The target was the carrier domain of the hybrid PKS-NRPS synthetase gkaA from Penicillium citrinum: FSLTPTEDKLARVWDSILPLQSQGLHTLTSASDFFQVGGNSMLLIDLRNAVRREFDIDIPLLRLFEHSSISAMASLITPAS

The starting design was a 68-residue minibinder: SYYEVELERLRPDRKRVTFYLDRDELEDLLSPFLREGEIIAAERSPDGATIERRSGDARYRLRIRRRN

Backbone model:
Amino acid sequence: FSLTPTEDKLARVWDSILPLQSQGLHTLTSASDFFQVGGNSMLLIDLRNAVRREFDIDIPLLRLFEHSSISAMASLITPAS
Amino acid sequence: SYYEVELERLRPDRKRVTFYLDRDELEDLLSPFLREGEIIAAERSPDGATIERRSGDARYRLRIRRRN
């Protein structure tokens, strides 16, 4: 269906980091994977910093690597309730 | 010096990233890698290490090489 509020905010963070211009892709979905849409190790470091800034949570690189889809990564940010 | 660090998921499907980290950044990645899951293989060399870890059905490999 549509993105949750957390997923939507996370997708905007990804969009600020990823070079999606070459794809013309303006629609990230909950299944979109960071490394399949142009992410790499340097951008993952940038993403960790952006997540810390935007969500006030510091998620280790290992966890972001392991949970690299929009939905999986959003669950790291707002896991409960 | 710096560390060339390759983090790879071997199962269920392959995904690999390579980081170029200083010592503090390496510790930040390595510490949770060693703590989380089951270490199933480890191998040291003069300039690094290779470590395999299982986490549920997933299998990960971390390769570390010190560079000058």
């Amino acid at each position: 269906f549509s993105l949750t509020p957390t997923e939507d905010k996370l997708a905007r963070v990804w969009d600020s980091i990823l070079p999606l211009q070459s794809q013309g892709l303006h629609t990230l979905t909950s299944a979109s994977d960071f490394f399949q849409v142009g992410g790499n190790s340097m951008l993952l470091i940038d993403l960790r910093n952006a997540v810390r800034r935007e969500f006030d949570i510091d998620i280790p690189l290992l966890r972001l690597f392991e949970h690299s889809s929009i939905s999986a990564m959003a669950s790291l940010i707002t896991p409960a309730s | 010096s710096y560390y060339e660090v390759e983090l790879e998921r071997l199962r269920p499907d392959r995904k690999r990233v390579t980081f170029y980290l200083d010592r503090d950044e390496l510790e930040d990645l390595l510490s949770p890698f060693l703590r989380e899951g089951e270490i199933i293989a480890a191998e040291r060399s003069p300039d690094g290490a290779t470590i395999e870890r299982r986490s549920g059905d997933a299998r990960y490999r971390l390769r570390i090489r010190r560079r000058n």

The site was largely helical, with hydrophobic target residues F35, L44, I45, L61, L62 and F65 alongside S41, R48, E66 and S68. The binder met it mainly through its strands and first helix. All structures and binding effects were computed, not measured, and may be mistaken. Mutations always refer to the binder.

In round 1, with V17T+L21I in place, the target was predicted to be engaged better than by the starting design. On strand 2, T17 kept valine's contacts with target F35 and F65 and added a hydrogen bond to the backbone of target S41, a plausible source of the gain. Position 21 still only grazed target I45, while binder E25 replaced D28 as the salt-bridge partner of target R48. This variant became the current lead.

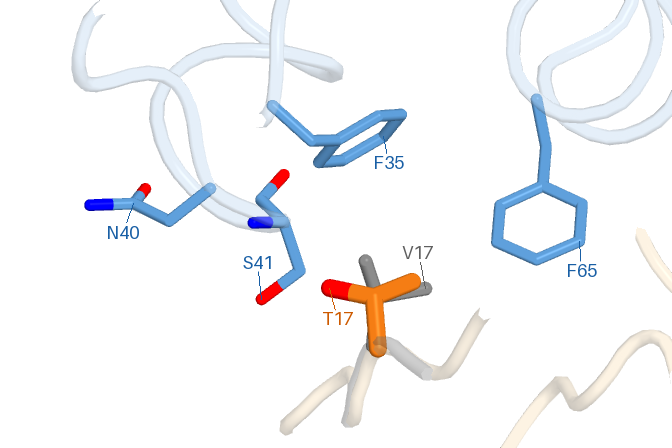
V17T is shown near target F35, S41 and F65, with the old side chain gray, the new one orange and target residues blue. These views use one predicted model apiece and draw its polar contacts as dashes; the description keeps to bonds found in a majority of the models.

When E25L+L29S was introduced in round 2, predicted binding declined sharply, and the complex could not be modelled reliably. In helix 1, E25 had paired with target R48, and L29 had rested against target L61 and L62, a nonpolar patch that serine would probably cover poorly. The current lead was kept.

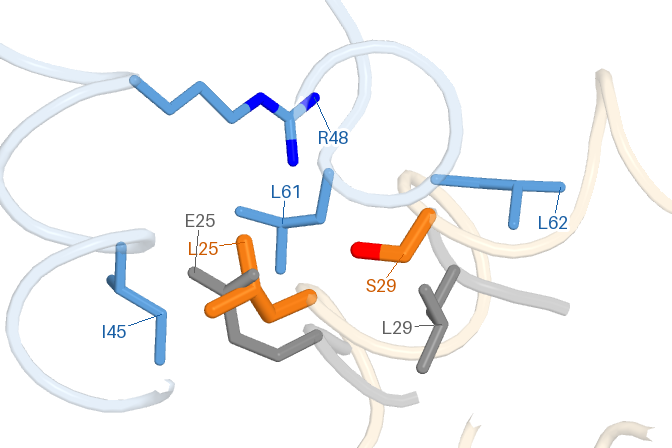
L29S and E25L are shown with target I45, R48, L61 and L62.

In round 3, the modelled grip of the K15E+L29I+F33Y variant loosened greatly, and it was discarded. No dependable binding geometry emerged. Binder K15 had hydrogen-bonded to target S68 and the F65 backbone, a donor role that glutamate cannot fill, while binder L29 and F33 had both touched target L62.

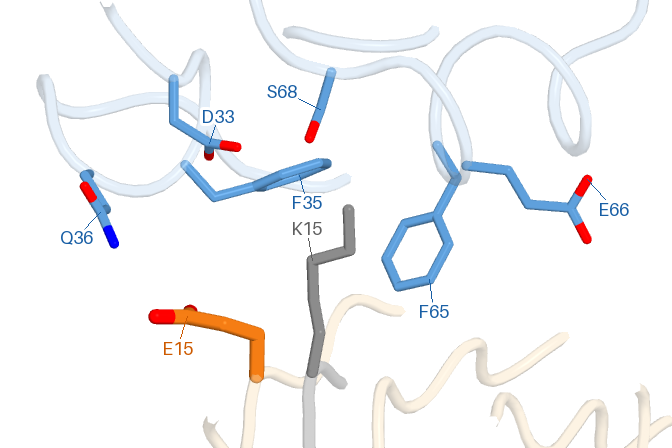
K15E is shown with target F35, F65, E66 and S68.

Round 4's I21F+Y60R appeared to leave predicted affinity far lower, with the binder's placement uncertain, and was dropped. Y60, on strand 5, had lain against target F65 and E66, whereas binder I21 was peripheral. Either the lost ring at 60 or the added bulk at 21 could have been responsible.

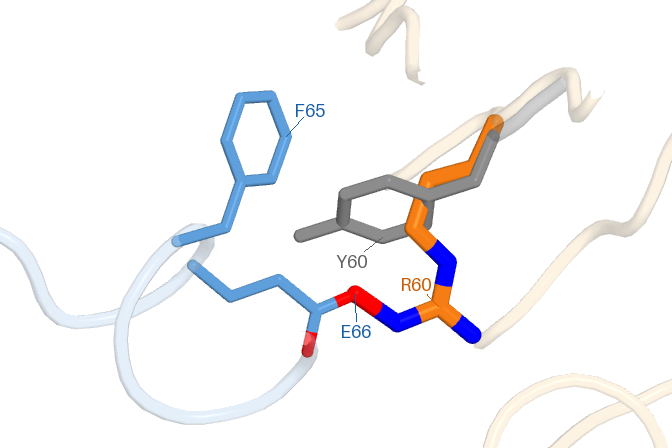
Y60R is shown with target F65 and E66.

In round 5, D28E+P32N+T50S was computed to enhance affinity and became the current lead. In helix 1, N32 kept proline's contact with target L62 and also reached P60, which may have helped. However, E28 approached the like-charged target D58, binder L29 lost target L61, and position 50 made no lasting contact before or after, so the contacts explained the gain only partly.

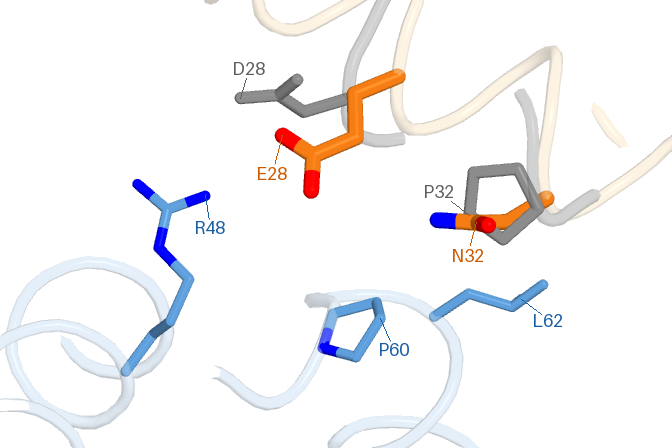
P32N and D28E are shown with target R48, P60 and L62.

In round 6, predicted binding with T18V+I39V improved, and both mutations were carried forward. Position 18 bonded to target S41 through its backbone, so the bond survived the switch to valine, a residue well suited to strands. Position 39, on strand 3, stayed out of the interface. Binder E36 gained a contact with target L62, suggesting an indirect effect.

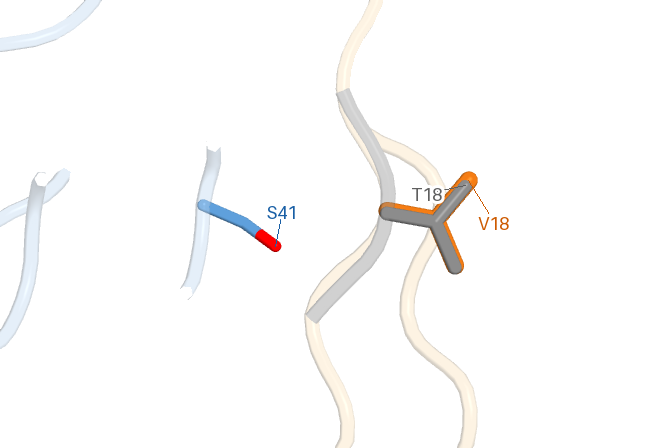
T18V is shown with target S41.

With K15R+N32E+R53Y in place in round 7, the target was predicted to be engaged far worse than by the current lead, which was retained. The variant had no reliable placement. It gave up the salt bridge from R53, on strand 4, to target E66, replaced the hydrogen-bonding K15, and put a charge where N32 had met nonpolar target P60 and L62.

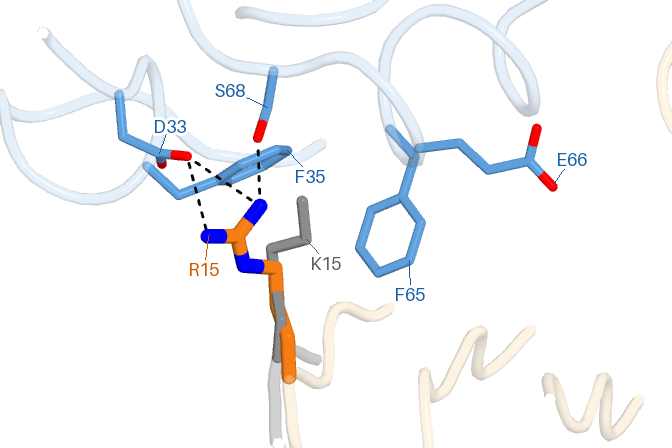
K15R is shown with target F35, F65, E66 and S68.

When R9Y+R16E+L29R was introduced in round 8, modelled binding declined steeply, and the variant was rejected. The binder sat differently, with none of the new residues in sustained contact. Binder R9 and R16 had only brushed target F65, but L29 had leaned on target L62, where a charged arginine was probably a poor match.

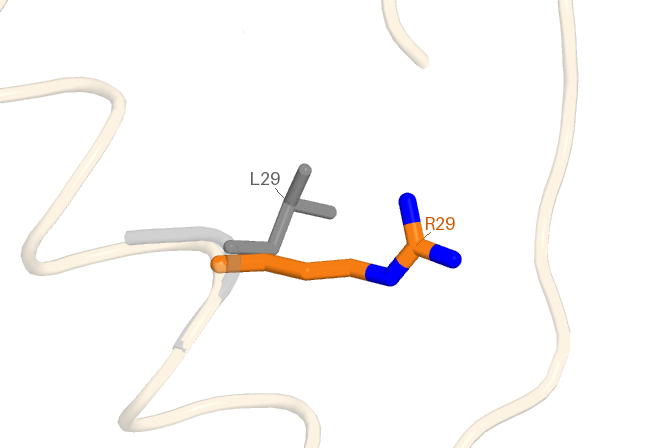
L29R is shown with the old binder laid onto the new pose and no target residue near enough to draw.

In round 9, the predicted grip of the R16K+E36R+R53Q variant loosened markedly, leaving the current lead unchanged. Loop residue R36 turned a like-charge pairing with target E66 into a salt bridge, but Q53 lost the existing bridge to that residue, and binder L29 lost target L62. Position 16 remained marginal. The new bridge apparently did not offset these losses.

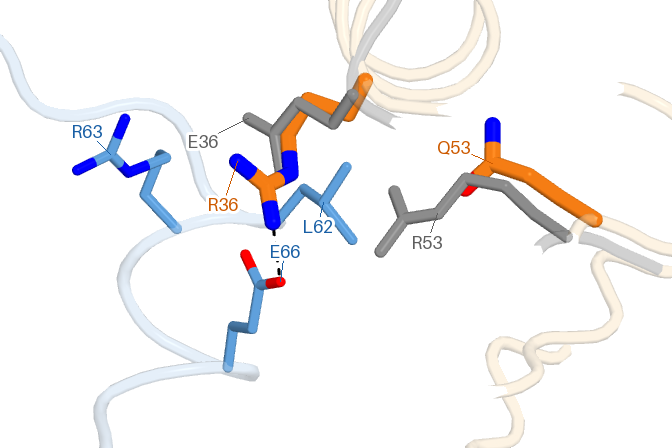
E36R and R53Q are shown with target L62, R63 and E66.

Round 10's N32P+E36R seemed to leave computed affinity much lower and was not kept. With binder R53 present, R36 lay near the like-charged target R63 and did not bridge to E66. Position 36 also lost target L62, and the restored proline lost target P60. These costs may have outweighed new contacts from binder E28 and L29 to target R48 and L61, respectively.

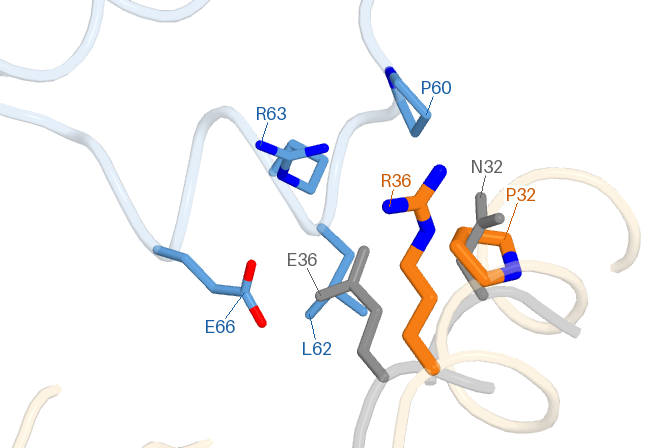
E36R and N32P are shown with target P60, L62, R63 and E66.

In round 11, E8P+L29I was predicted to reduce affinity greatly and was set aside, yielding no trustworthy complex. Binder E8 had scarcely reached target F65, but proline could have disrupted strand 1. Isoleucine, branched near the backbone, may also have fitted helix 1 and target L62 less well than leucine.

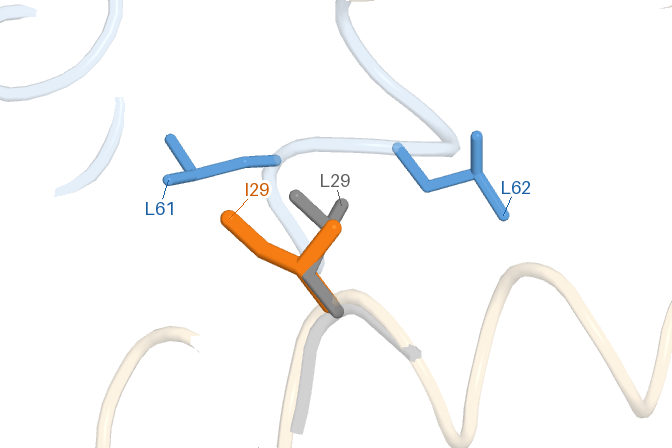
L29I is shown with target L61 and L62, with the variant laid onto the earlier pose.

In round 12, modelled binding with L7Y+T17F worsened severely, and the current lead stood. The binding mode was unresolved. L7, on strand 1, had nestled against target L62 and F65, and T17 had hydrogen-bonded to target S41. Two aromatic rings may have crowded this region, and phenylalanine lacks threonine's hydroxyl.

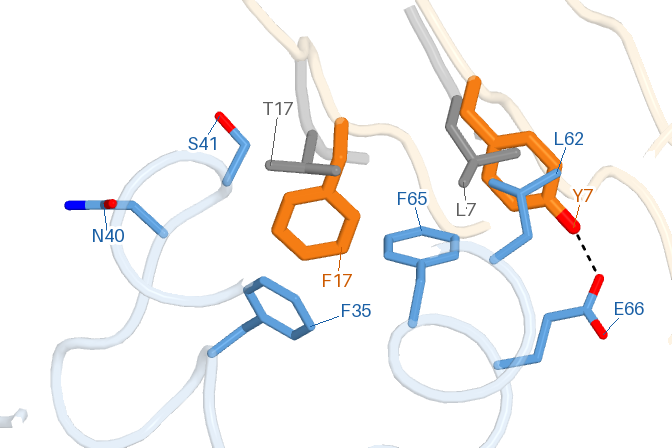
T17F and L7Y are shown with target F35, S41, L62 and F65.

In round 13, the computed grip of the L7F+F19M+F33W variant loosened drastically, and it was dropped without a clear docking geometry. Binder F19 had spanned target S41, L44, I45 and L61, while binder L7 and F33 shared target L62. All three replacements were hydrophobic, suggesting that size and shape mattered too.

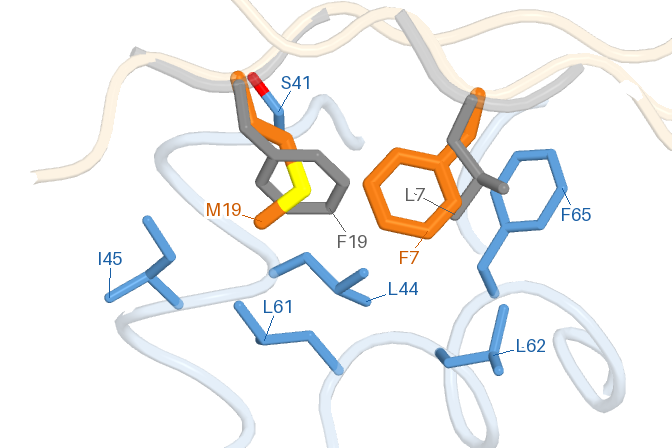
F19M and L7F are shown with target L44, I45, L61, L62 and F65, with the variant laid onto the earlier pose.

In round 14, with E8M+R9M+T17S in place, predicted engagement was far worse than for the current lead, which stayed. The binder could not be positioned with confidence. Its E8 and R9 had only skimmed target F65. Serine kept the hydroxyl of T17 but lacked its methyl group, so poorer packing against target F65 was one possible cause.

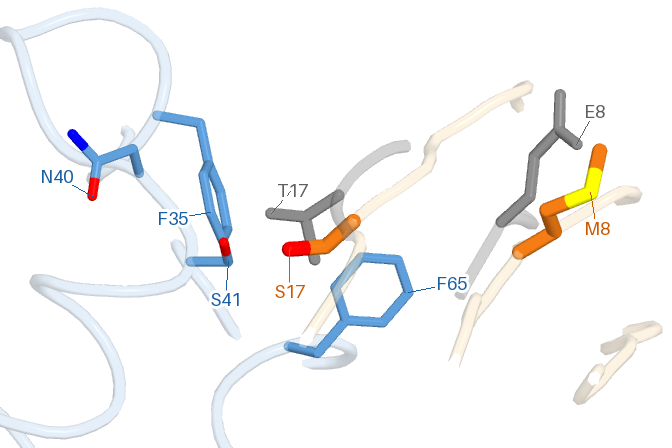
T17S and E8M are shown with target F35, S41 and F65.

When I21L+E25L+E36D was introduced in round 15, predicted binding improved, giving a new current lead. L25 gave up the salt bridge to target R48, but binder E28 took it over and left target D58, plausibly easing repulsion. The restored L21 lightly touched target I45 and L61, and binder K15 and T17 gained contact with target F35. The shorter D36 lost target L62 and stayed near E66, while binder N32 lost target P60. Tolerance of E25L here pointed to L29S as the likelier problem in round 2, although E28 was absent then.

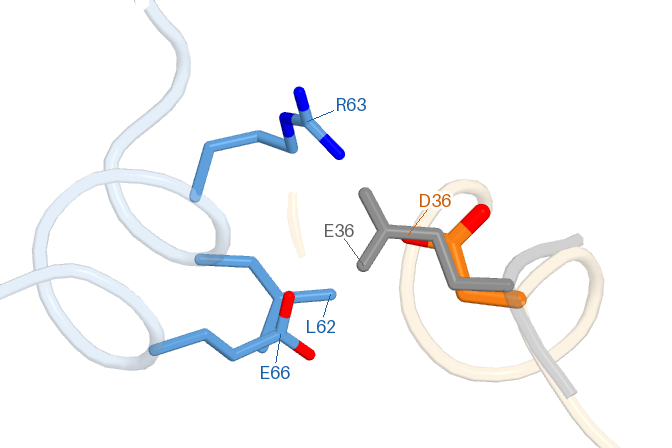
E36D is shown with target L62, R63 and E66.

In round 16, the modelled grip of the L7N+L25F variant loosened greatly, with no well-defined complex, and it was rejected. Binder L25 had hardly met target R48, so the likelier cause was polar asparagine replacing L7 against target L62 and F65.

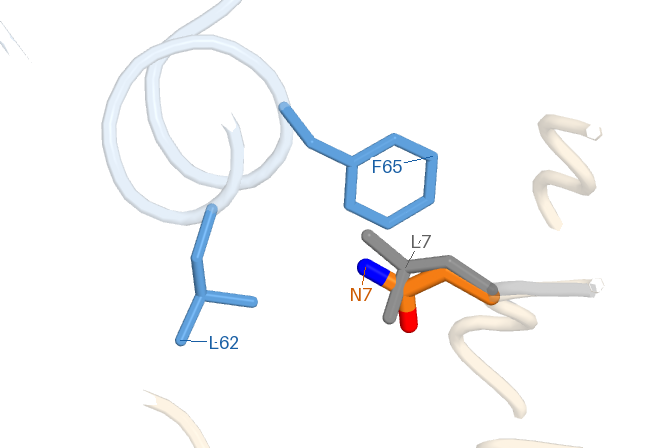
L7N is shown with target L62 and F65, with the variant laid onto the earlier pose.

The best design came from round 15 and carried V17T+T18V+E25L+D28E+P32N+E36D+I39V+T50S. Its interface was confidently modelled, and it was predicted to bind far better than the start. Its sequence was: SYYEVELERLRPDRKRTVFYLDRDLLEELLSNFLRDGEVIAAERSPDGASIERRSGDARYRLRIRRRN

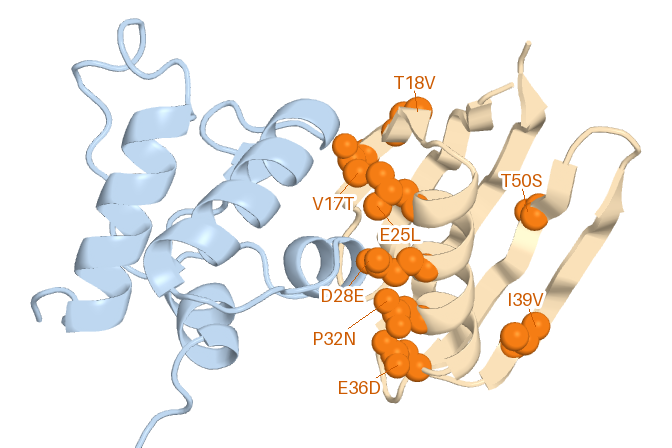
The whole final complex is shown with the target pale blue, the binder pale orange and side chains that differ from the start as orange spheres.

Although combined mutations left individual roles uncertain, the predictions favored closely fitted hydrophobic side chains: binder L7, F33 and Y60 over the target's L62/F65 patch, and F19 against target L44, I45 and L61. They also favored leucine at binder position 29, though it was not among the final design's main contacts. The preferred polar anchors were lysine at 15 for target S68 and the F65 backbone, threonine at 17 and the backbone at 18 for target S41, an acidic helix residue such as E28 for target R48, and arginine at 53 for target E66. The predictions disfavored combinations that put aromatic or polar residues at binder position 7, enlarged or shrank T17, replaced K15, F19, L29, F33, R53 or Y60, introduced proline into strand 1, or placed arginine at 36.